Substitutions in a minibinder and their predicted effects

The target was a bacterial dinitrogenase iron-molybdenum cofactor biosynthesis domain-containing protein.

Target sequence: MKICIPILQQNGFDSPISSHFGQASGFALIDEETNTLSFLLNSGTHHGGTKTPAELIAEAGANVVLCGGLGVKAVHLFEQYGIHVYNQASGTVAEVLKAYKAGQLPEATDATACQHHAH

Starting binder sequence: SRNERILRALLEEFERYMWDYYMELLRETGDEGLYPYYEPLSREYEDELERIFRRSGGRMTREEMEDFMYYLMDNFEVDLTGINRRRQAQ

The predicted pose of the binder on its target:
């Protein structure tokens, strides 16, 4: 199983995660079978020209995304690729992985994907 | 007002982002016929960001407005790439 986490900068397992999926500078990719951490760089305003984030992440072999937040249409696209998204994460890659394994992150739904305040 | 100036600045940033995304998609695919779909879609998304601001009575902080702008950017990418993909499949 491979887990993908949007990050602000590369610092190993101490990499701070991005609070917003689409504005990440890159992605941490964790391979649970080999216990390895690798990074996908993202330069500019998006992840790879014509490919959607879900396509890039699916091509990397990810099955799970752990993030702070993302748009509801992005959640639906990940679901179409069979990728499970968990949101409301914060902290470092290490902290987010611990929270996920402890069952502390919700799976993203229409109700949780985009949170806003009324007044 | 100060809050109206914040909205204007964010709308300019959002428009620049959507244009840059469109231009990169055009550069990668060569689909010059995408523009008539891009223009109304980008307007719809700008209107939505403005609607969110107005619903709050103009009381949102810049950071709160940026959060919504980023969520809308995620959705815009899905929509425009999806349109481009359907056009490429024809």
């Amino acid at each position: 199983m491979k887990i993908c986490i949007p990050i602000l900068q590369q610092n190993g397992f101490d990499s701070p995660i991005s609070s917003h999926f689409g504005q990440a500078s890159g992605f941490a990719l964790i391979d649970e079978e080999t216990n390895t951490l690798s990074f996908l760089l993202n330069s500019g305003t998006h992840h790879g020209g014509t490919k959607t984030p879900a396509e890039l992440i699916a091509e990397a072999g990810a099955n799970v995304v752990l993030c702070g937040g993302l748009g509801v249409k992005a959640v639906h696209l990940f679901e179409q690729y069979g990728i499970h998204v968990y949101n409301q994460a914060s902290g470092t890659v290490a902290e987010v992985l611990k929270a996920y394994k402890a069952g502390q992150l919700p799976e993203a739904t229409d109700a949780t994907a985009c949170q806003h305040h009324a007044h | 007002s100060r809050n109206e100036r914040i909205l204007r600045a964010l709308l300019e940033e959002f428009e620049r982002y959507m244009w840059d995304y469109y231009m990169e998609l055009l550069r990668e695919t060569g689909d010059e016929g995408l523009y008539p779909y891009y223009e109304p879609l980008s307007r719809e998304y700008e209107d939505e960001l403005e609607r969110i601001f107005r619903r709050s009575g103009g009381r949102m902080t810049r950071e709160e407005m940026e959060d919504f702008m980023y969520y809308l950017m995620d959705n815009f990418e899905v929509d425009l790439t999806g349109i481009n993909r359907r056009r490429q499949a024809q």

All structures and effects described here are computed predictions, plausible but unverified by measurement.

The p.Val78Tyr variant was predicted to be a far worse binder than its parent, the starting sequence. Val78, on the binder's third helix, had nestled against Lys73, Ala74 and Leu77 of a target helix. With tyrosine there, the binder could not be placed reliably, suggesting that this spot suited a compact hydrophobic side chain better than a large ring.

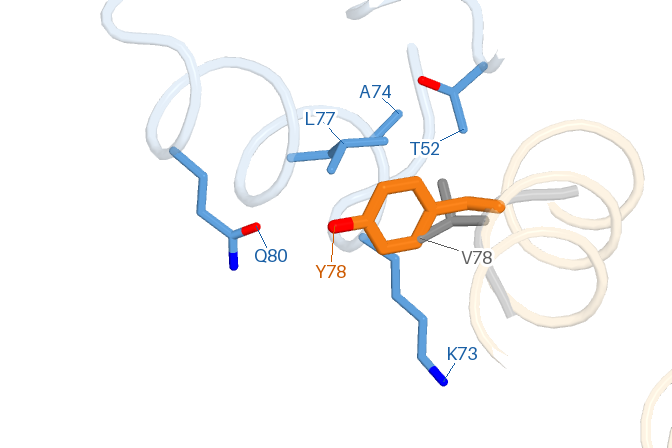
Close-up of p.Val78Tyr laid onto the parent's pose, with the old side chain gray, the new one orange, and target residues including Lys73, Ala74 and Leu77 blue. Dashes in these pictures mark polar contacts in a single prediction; only those that persist from model to model count as bonds in the text.

For p.Asp20Thr, the prediction was a large setback. Asp20, on the binder's first helix, had made no steady contact with the target, yet the variant had no well-defined bound position. The contacts did not explain this result.

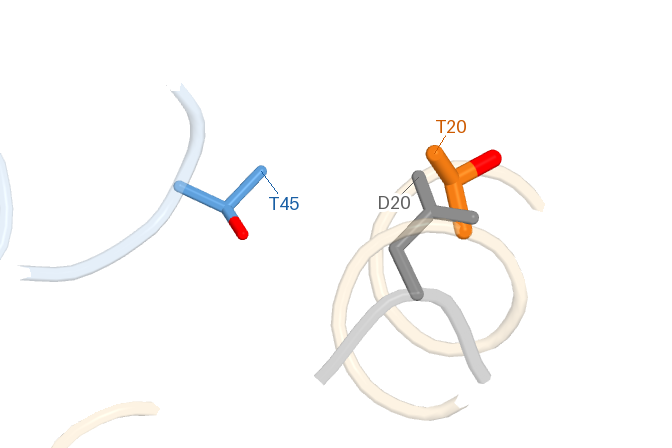
The p.Asp20Thr substitution overlaid on the parent's pose, with target Thr45.

The p.Leu25Phe substitution left the binder's modelled hold on the target much looser than the parent's. Leu25, also on the first helix, had rested against Thr50 in a target loop, and no dependable complex emerged with phenylalanine. Both side chains are hydrophobic, so the ring's bulk or rigid shape may have been the difficulty.

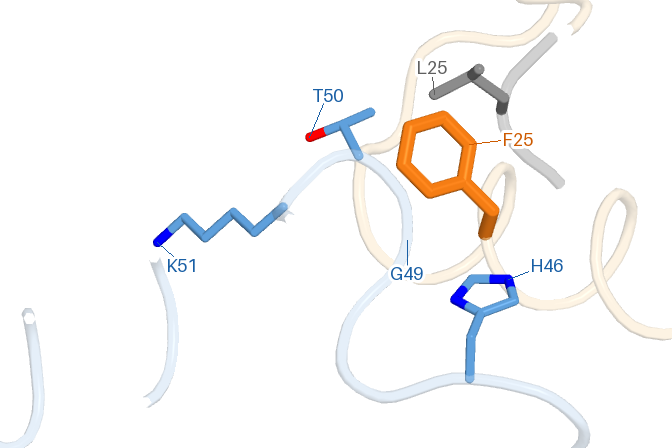
The p.Leu25Phe substitution on the parent's pose, beside target His46, Gly49, Thr50 and Lys51.

The p.Asp74His/p.Asn75Tyr variant was computed to bind far worse than the parent sequence. On the binder's third helix, Asp74 had hydrogen-bonded to the backbone of target Gly22 and Gly71. Its neighbour Asn75 had lain against target Gly71 and Lys73 and bonded to the backbone of Val72 and Lys73. The variant's placement was uncertain. Rings may fit poorly where short polar groups meet a backbone, though neither substitution could be blamed individually.

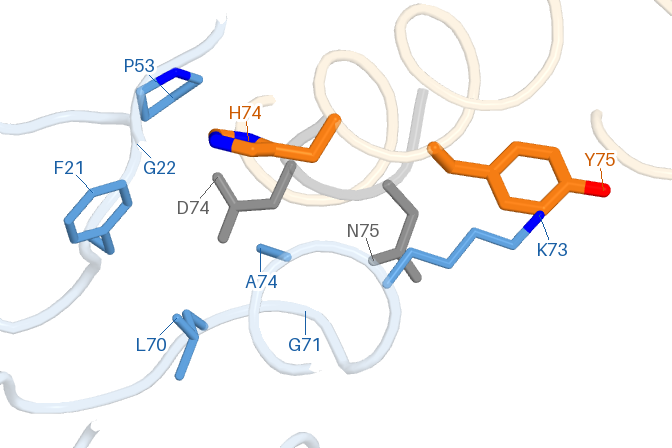
The p.Asp74His/p.Asn75Tyr pair on the parent's pose, among target residues including Gly22, Gly71 and Lys73.

The predicted verdict on p.Phe68Asp was an improvement, and this variant became the parent sequence. Phe68, on the binder's third helix, had leaned on Cys114 and His116 in the target's histidine-rich tail. Asp68 instead met target His116 and His117, hydrogen-bonding to both the backbone and side chain of His117. Binder Ile52 also gained contact with target His116, while binder Met60 reached target His117 and binder Glu64 bonded to its backbone. A carboxylate accepts hydrogen bonds that a phenyl ring cannot, which probably helped this polar tail settle against the binder.

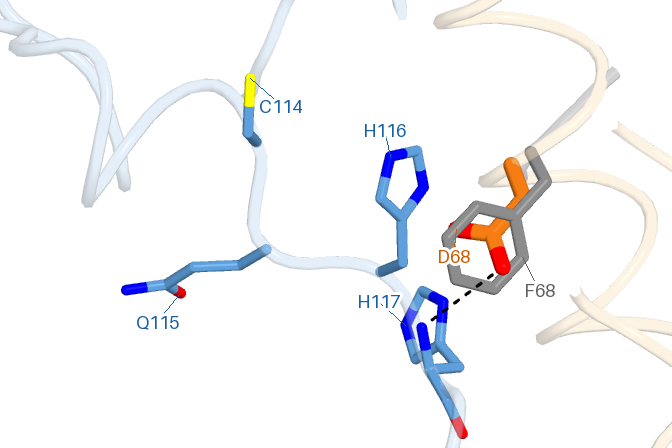
The p.Phe68Asp substitution with target Cys114, Gln115, His116 and His117.

Relative to this new parent, p.Tyr70Lys greatly loosened the predicted hold. Tyr70, on the binder's third helix, had sat against target His20 and Gln23, whereas the lysine variant found no convincing fit. A flexible, charged chain was presumably a poor replacement for a broad aromatic face.

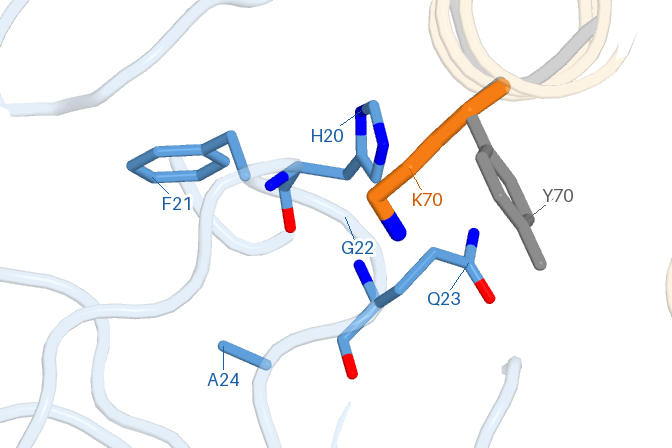
The p.Tyr70Lys substitution laid onto the parent's pose, near target His20 through Ala24.

The p.Asp74Gln variant was modelled as a far poorer binder than the parent sequence. In that parent, binder Asp74 had hydrogen-bonded to the backbone of target Gly71, but with glutamine the bound arrangement was unresolved. Glutamine can also form hydrogen bonds, so the lost charge, the added length or both likely mattered.

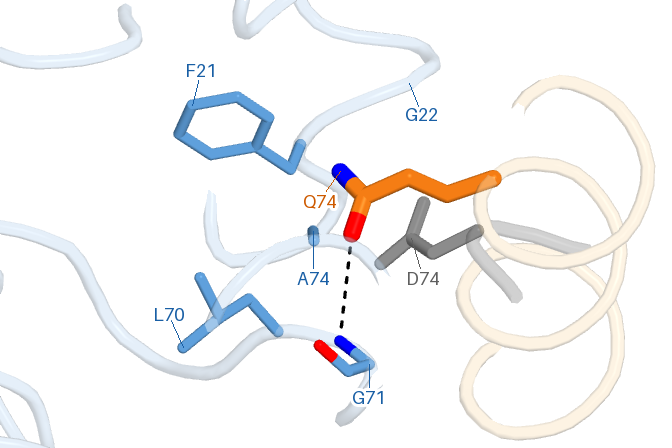
The p.Asp74Gln substitution with target Phe21, Gly22, Leu70, Gly71 and Ala74.

The p.Asn75Met/p.Asp79Thr pair amounted to a major predicted setback. Binder Asn75 had bonded to the backbone of target Val72 and Lys73, and binder Asp79, a helical turn away, had formed a salt bridge with that lysine. No trustworthy complex was obtained. Methionine lacks the amide and threonine the charge, so either loss could have been responsible.

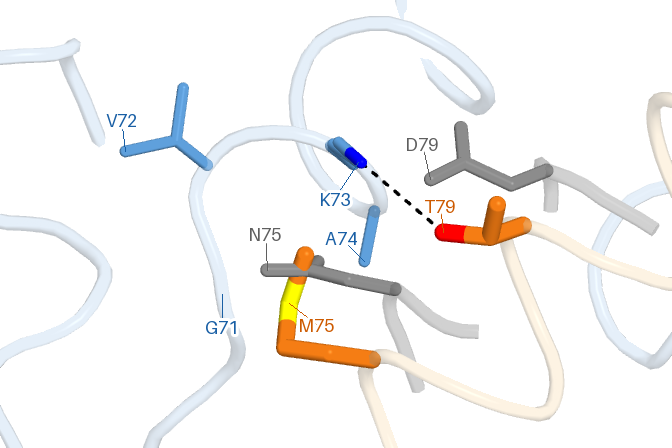
The p.Asn75Met/p.Asp79Thr pair with target Gly71, Val72, Lys73 and Ala74.

With p.Ile52Trp/p.Arg55Leu, the computed hold was far looser than the parent's. On the binder's second helix, Ile52 had contacted target His116, while Arg55 had only grazed target Ala118. The variant lacked a clear docking position. Tryptophan may have crowded the target's tail, but its effect could not be separated from the loss of arginine.

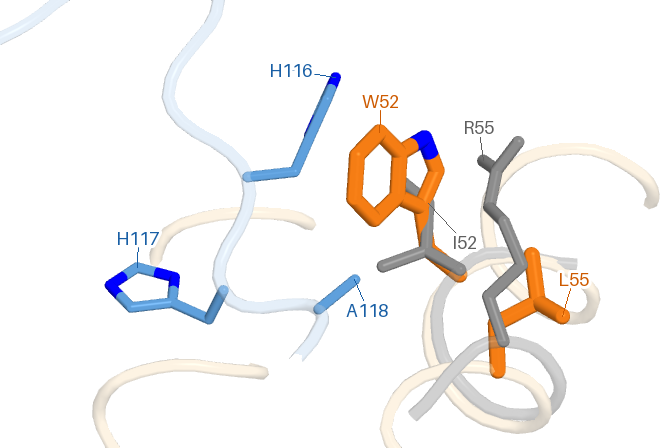
The p.Ile52Trp/p.Arg55Leu pair overlaid on the parent's pose, with target His116, His117 and Ala118.

The p.Asp74Val variant was expected to bind much worse than the parent sequence. Valine's side chain cannot make the hydrogen bond that joined binder Asp74 to the backbone of target Gly71, and the variant could not be positioned with confidence. A branched hydrocarbon may have left that backbone without a polar partner.

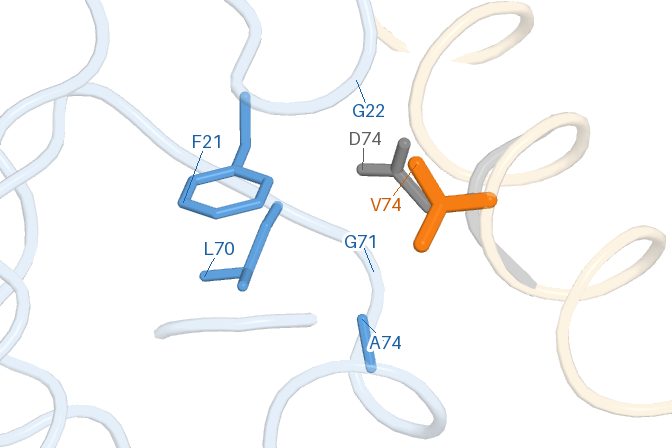
The p.Asp74Val substitution on the parent's pose, near target residues including Gly22, Leu70 and Gly71.

The computed result for p.Ile52Tyr/p.Tyr70Arg was a severe setback. Binder residue 52 shifted from target His116 to His117, and binder residue 70 kept target His20 but lost Gln23. Binder Met60 and Glu64 both let go of target His117, although binder Tyr71 gained contacts with target Gly71 and His117. Like the earlier lysine variant, this was consistent with a preference for the ring at position 70, but the substitution at 52 may have contributed.

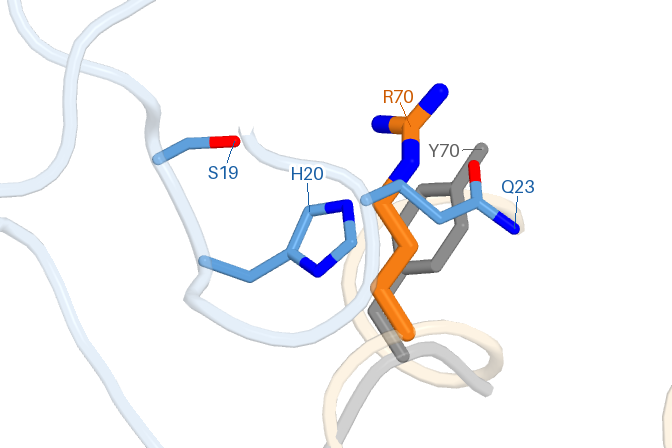
The p.Tyr70Arg substitution with target Ser19, His20 and Gln23.

The p.Glu64Arg substitution made the predicted grip much weaker than the parent's. Glu64, on the binder's third helix, had touched target His117 and hydrogen-bonded to its backbone. With arginine, no reliable binding mode appeared. Together with the gain from binder Asp68, this suggested that the target's tail favored an acidic patch on this helix.

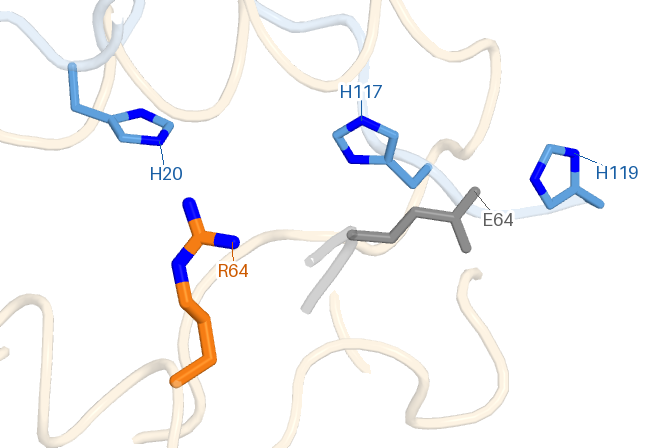
The p.Glu64Arg substitution laid onto the parent's pose, with target His20, His117 and His119.

The p.Glu24Asp/p.Tyr71Lys variant was predicted to be a better binder than the parent sequence, and both substitutions were carried forward. On the binder's first helix, residue 24 traded target Gly48 for His46. On the third, Tyr71 had covered target Gly69 and Leu70, whereas Lys71 ran along target Leu70, Gly71 and Ala113 and hydrogen-bonded to the backbone of Cys114. Lysine plausibly suited this spot because its hydrocarbon stem can pack while its amine reaches a backbone carbonyl, but neither substitution was tested alone.

Other contacts shifted too. Binder Glu28 met target Gly48, and binder Ile52 moved from target His116 to Gln115. Target His117 gained binder Ser56 as a partner, while losing binder Met60 and the backbone bond to binder Glu64.

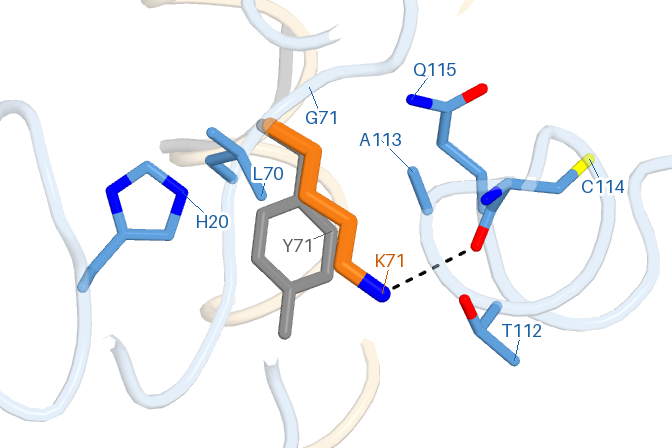
The p.Tyr71Lys substitution among target residues including Leu70, Gly71, Ala113 and Cys114.

In the predictions, p.Ser56Asn was a neutral change, so the parent sequence was kept. Ser56, on the binder's second helix, had touched target His117. Asparagine touched target His119 instead, and binder Asp74 picked up target Leu70. One contact along the tail was apparently about as useful as another.

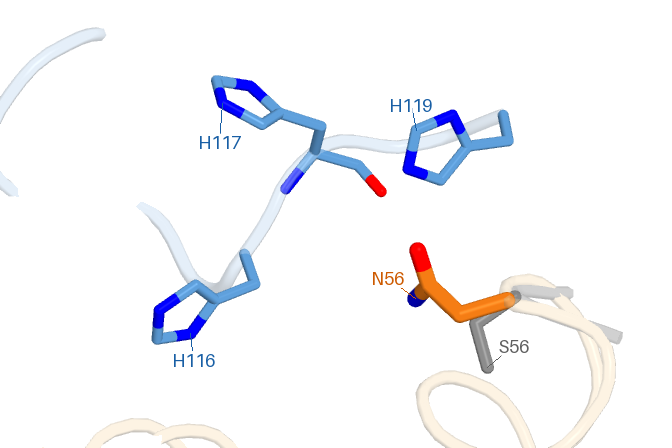
The p.Ser56Asn substitution with target His116, His117 and His119.

The p.Asp74Glu substitution left the modelled hold looser than the parent's. Glutamate preserved the bond to the backbone of target Gly71 and added contact with Leu70. Elsewhere, binder Glu28 exchanged target Gly48 for a hydrogen bond to Thr50, binder Ile52 returned from target Gln115 to His116, and binder Met60 replaced Ser56 against target His117. The penalty was milder than those of glutamine and valine against their own parent, suggesting that the negative charge helped and that aspartate's shorter reach fitted best.

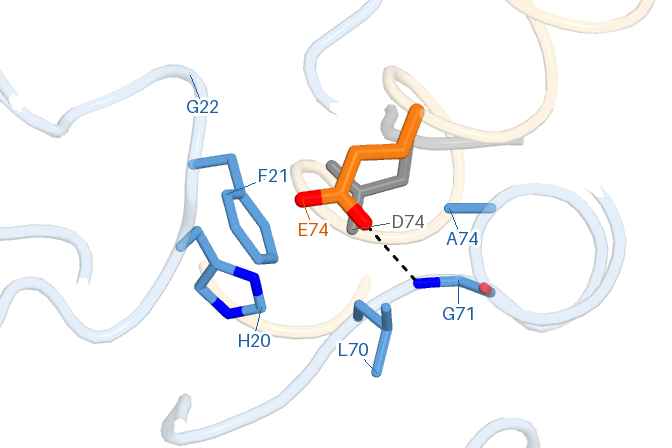
The p.Asp74Glu substitution near target residues including Gly22, Leu70 and Gly71.

The p.Asn75Thr variant came out as a far worse predicted binder than the parent sequence. Binder Asn75 had fitted against target Gly71 and bonded to the backbone of Val72 and Lys73, while the threonine variant had no settled placement. Threonine is polar, but its short, branched side chain probably could not reproduce the reach of an amide that both donates and accepts hydrogen bonds.

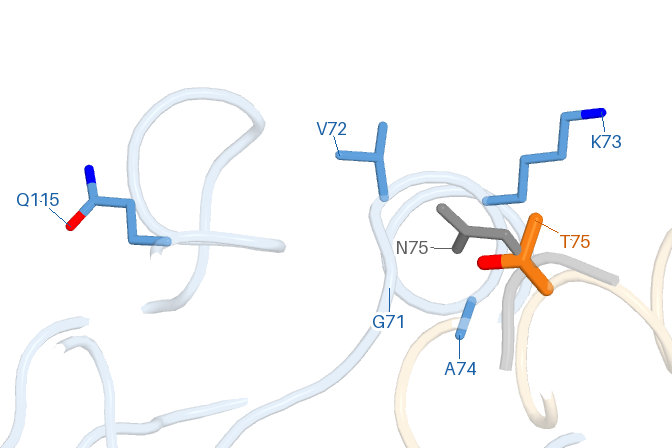
The p.Asn75Thr substitution with target Gly71 through Ala74 and Gln115.

The modelled outcome of p.Ser56Arg was neutral, and serine stayed. Where binder Ser56 had simply touched target His117, arginine lay along His116 and His117 and bonded to the latter's backbone. However, binder Ile52 and Asp68 lost target Gln115, and binder Asp67 lost target His116. These losses may have cancelled the local gain.

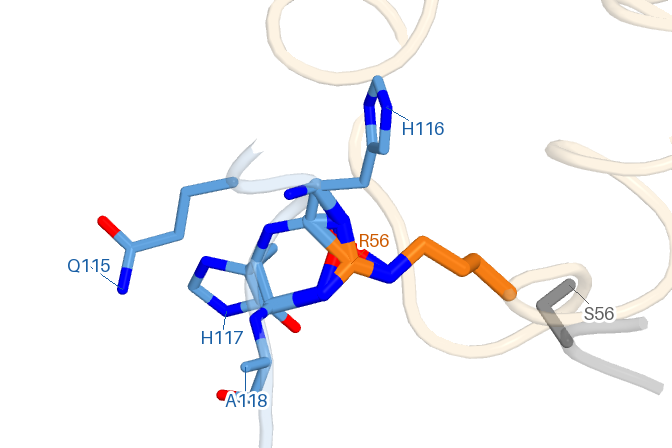
The p.Ser56Arg substitution with target Gln115, His116, His117 and Ala118.

The p.Glu28Ala substitution tightened the predicted hold relative to the parent sequence and was retained. Glu28, on the binder's first helix, had pressed against target Gly48, whereas alanine only brushed Gly48, Gly49 and Thr50. Such light contact did not explain the gain, although removing a long, charged side chain may have let this target loop sit more comfortably.

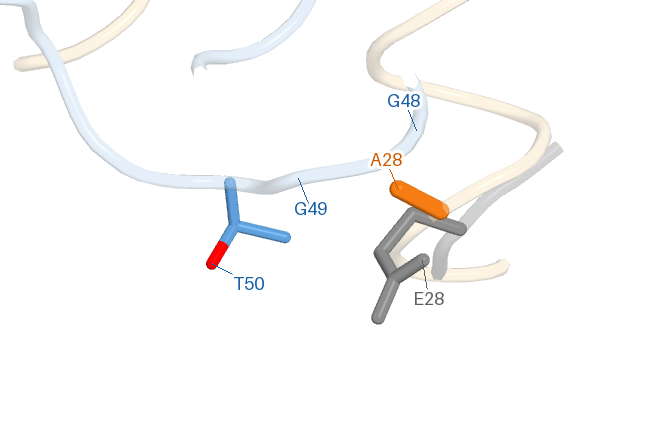
The p.Glu28Ala substitution with target Gly48, Gly49 and Thr50.

The best variant of the series therefore carried p.Glu24Asp/p.Glu28Ala/p.Phe68Asp/p.Tyr71Lys. It was predicted to bind far better than the starting sequence, and its interface was modelled with confidence.

Final binder sequence: SRNERILRALLEEFERYMWDYYMDLLRATGDEGLYPYYEPLSREYEDELERIFRRSGGRMTREEMEDDMYKLMDNFEVDLTGINRRRQAQ

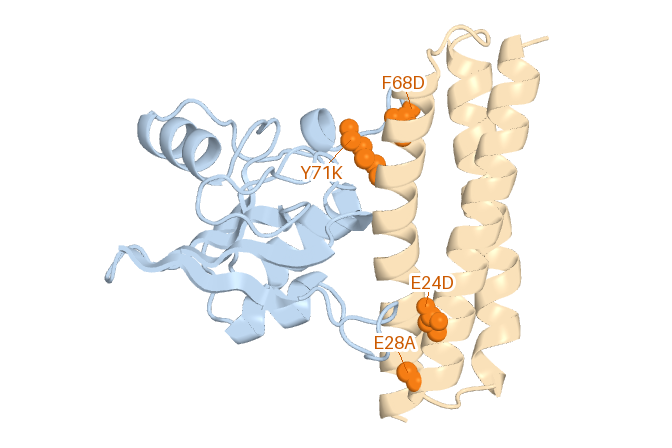
The whole final complex, with the target pale blue, the binder pale orange, and side chains that differ from the start as orange spheres.

Overall, the predictions favored a binder whose third helix carried the interface and offered short polar side chains to the target's backbone. Binder Asp74 bonded to target Gly22 and Gly71, and binder Asn75 to target Val72 and Lys73. Every variant that altered either fared worse. Around them, the favored binder residues were an aromatic Tyr70 against target His20 and Gln23, a compact Val78 against target Lys73 and Leu77, and Lys71, tested only together with Asp24, reaching the backbone of target Cys114. Binder Asp79 and Arg85 formed salt bridges with target Lys73 and Glu55, respectively, though their individual worth was not isolated.

Facing the target's histidine-rich tail, the predictions favored acidic side chains at binder positions 64 and 68, both of which finally contacted target His116. Binder position 56 accepted serine, asparagine or arginine. Beside the target loop from Thr45 to Thr50, the best binder presented Tyr17, Tyr21, Asp24 and Leu25, with a small alanine at 28.

The predictions argued against aromatic rings at binder positions 25 and 78, positive charges at 64 and 70, and threonine at 20, despite that position's lack of steady contact. Large rings at 52 were also suspect, but they were only ever tried alongside another substitution.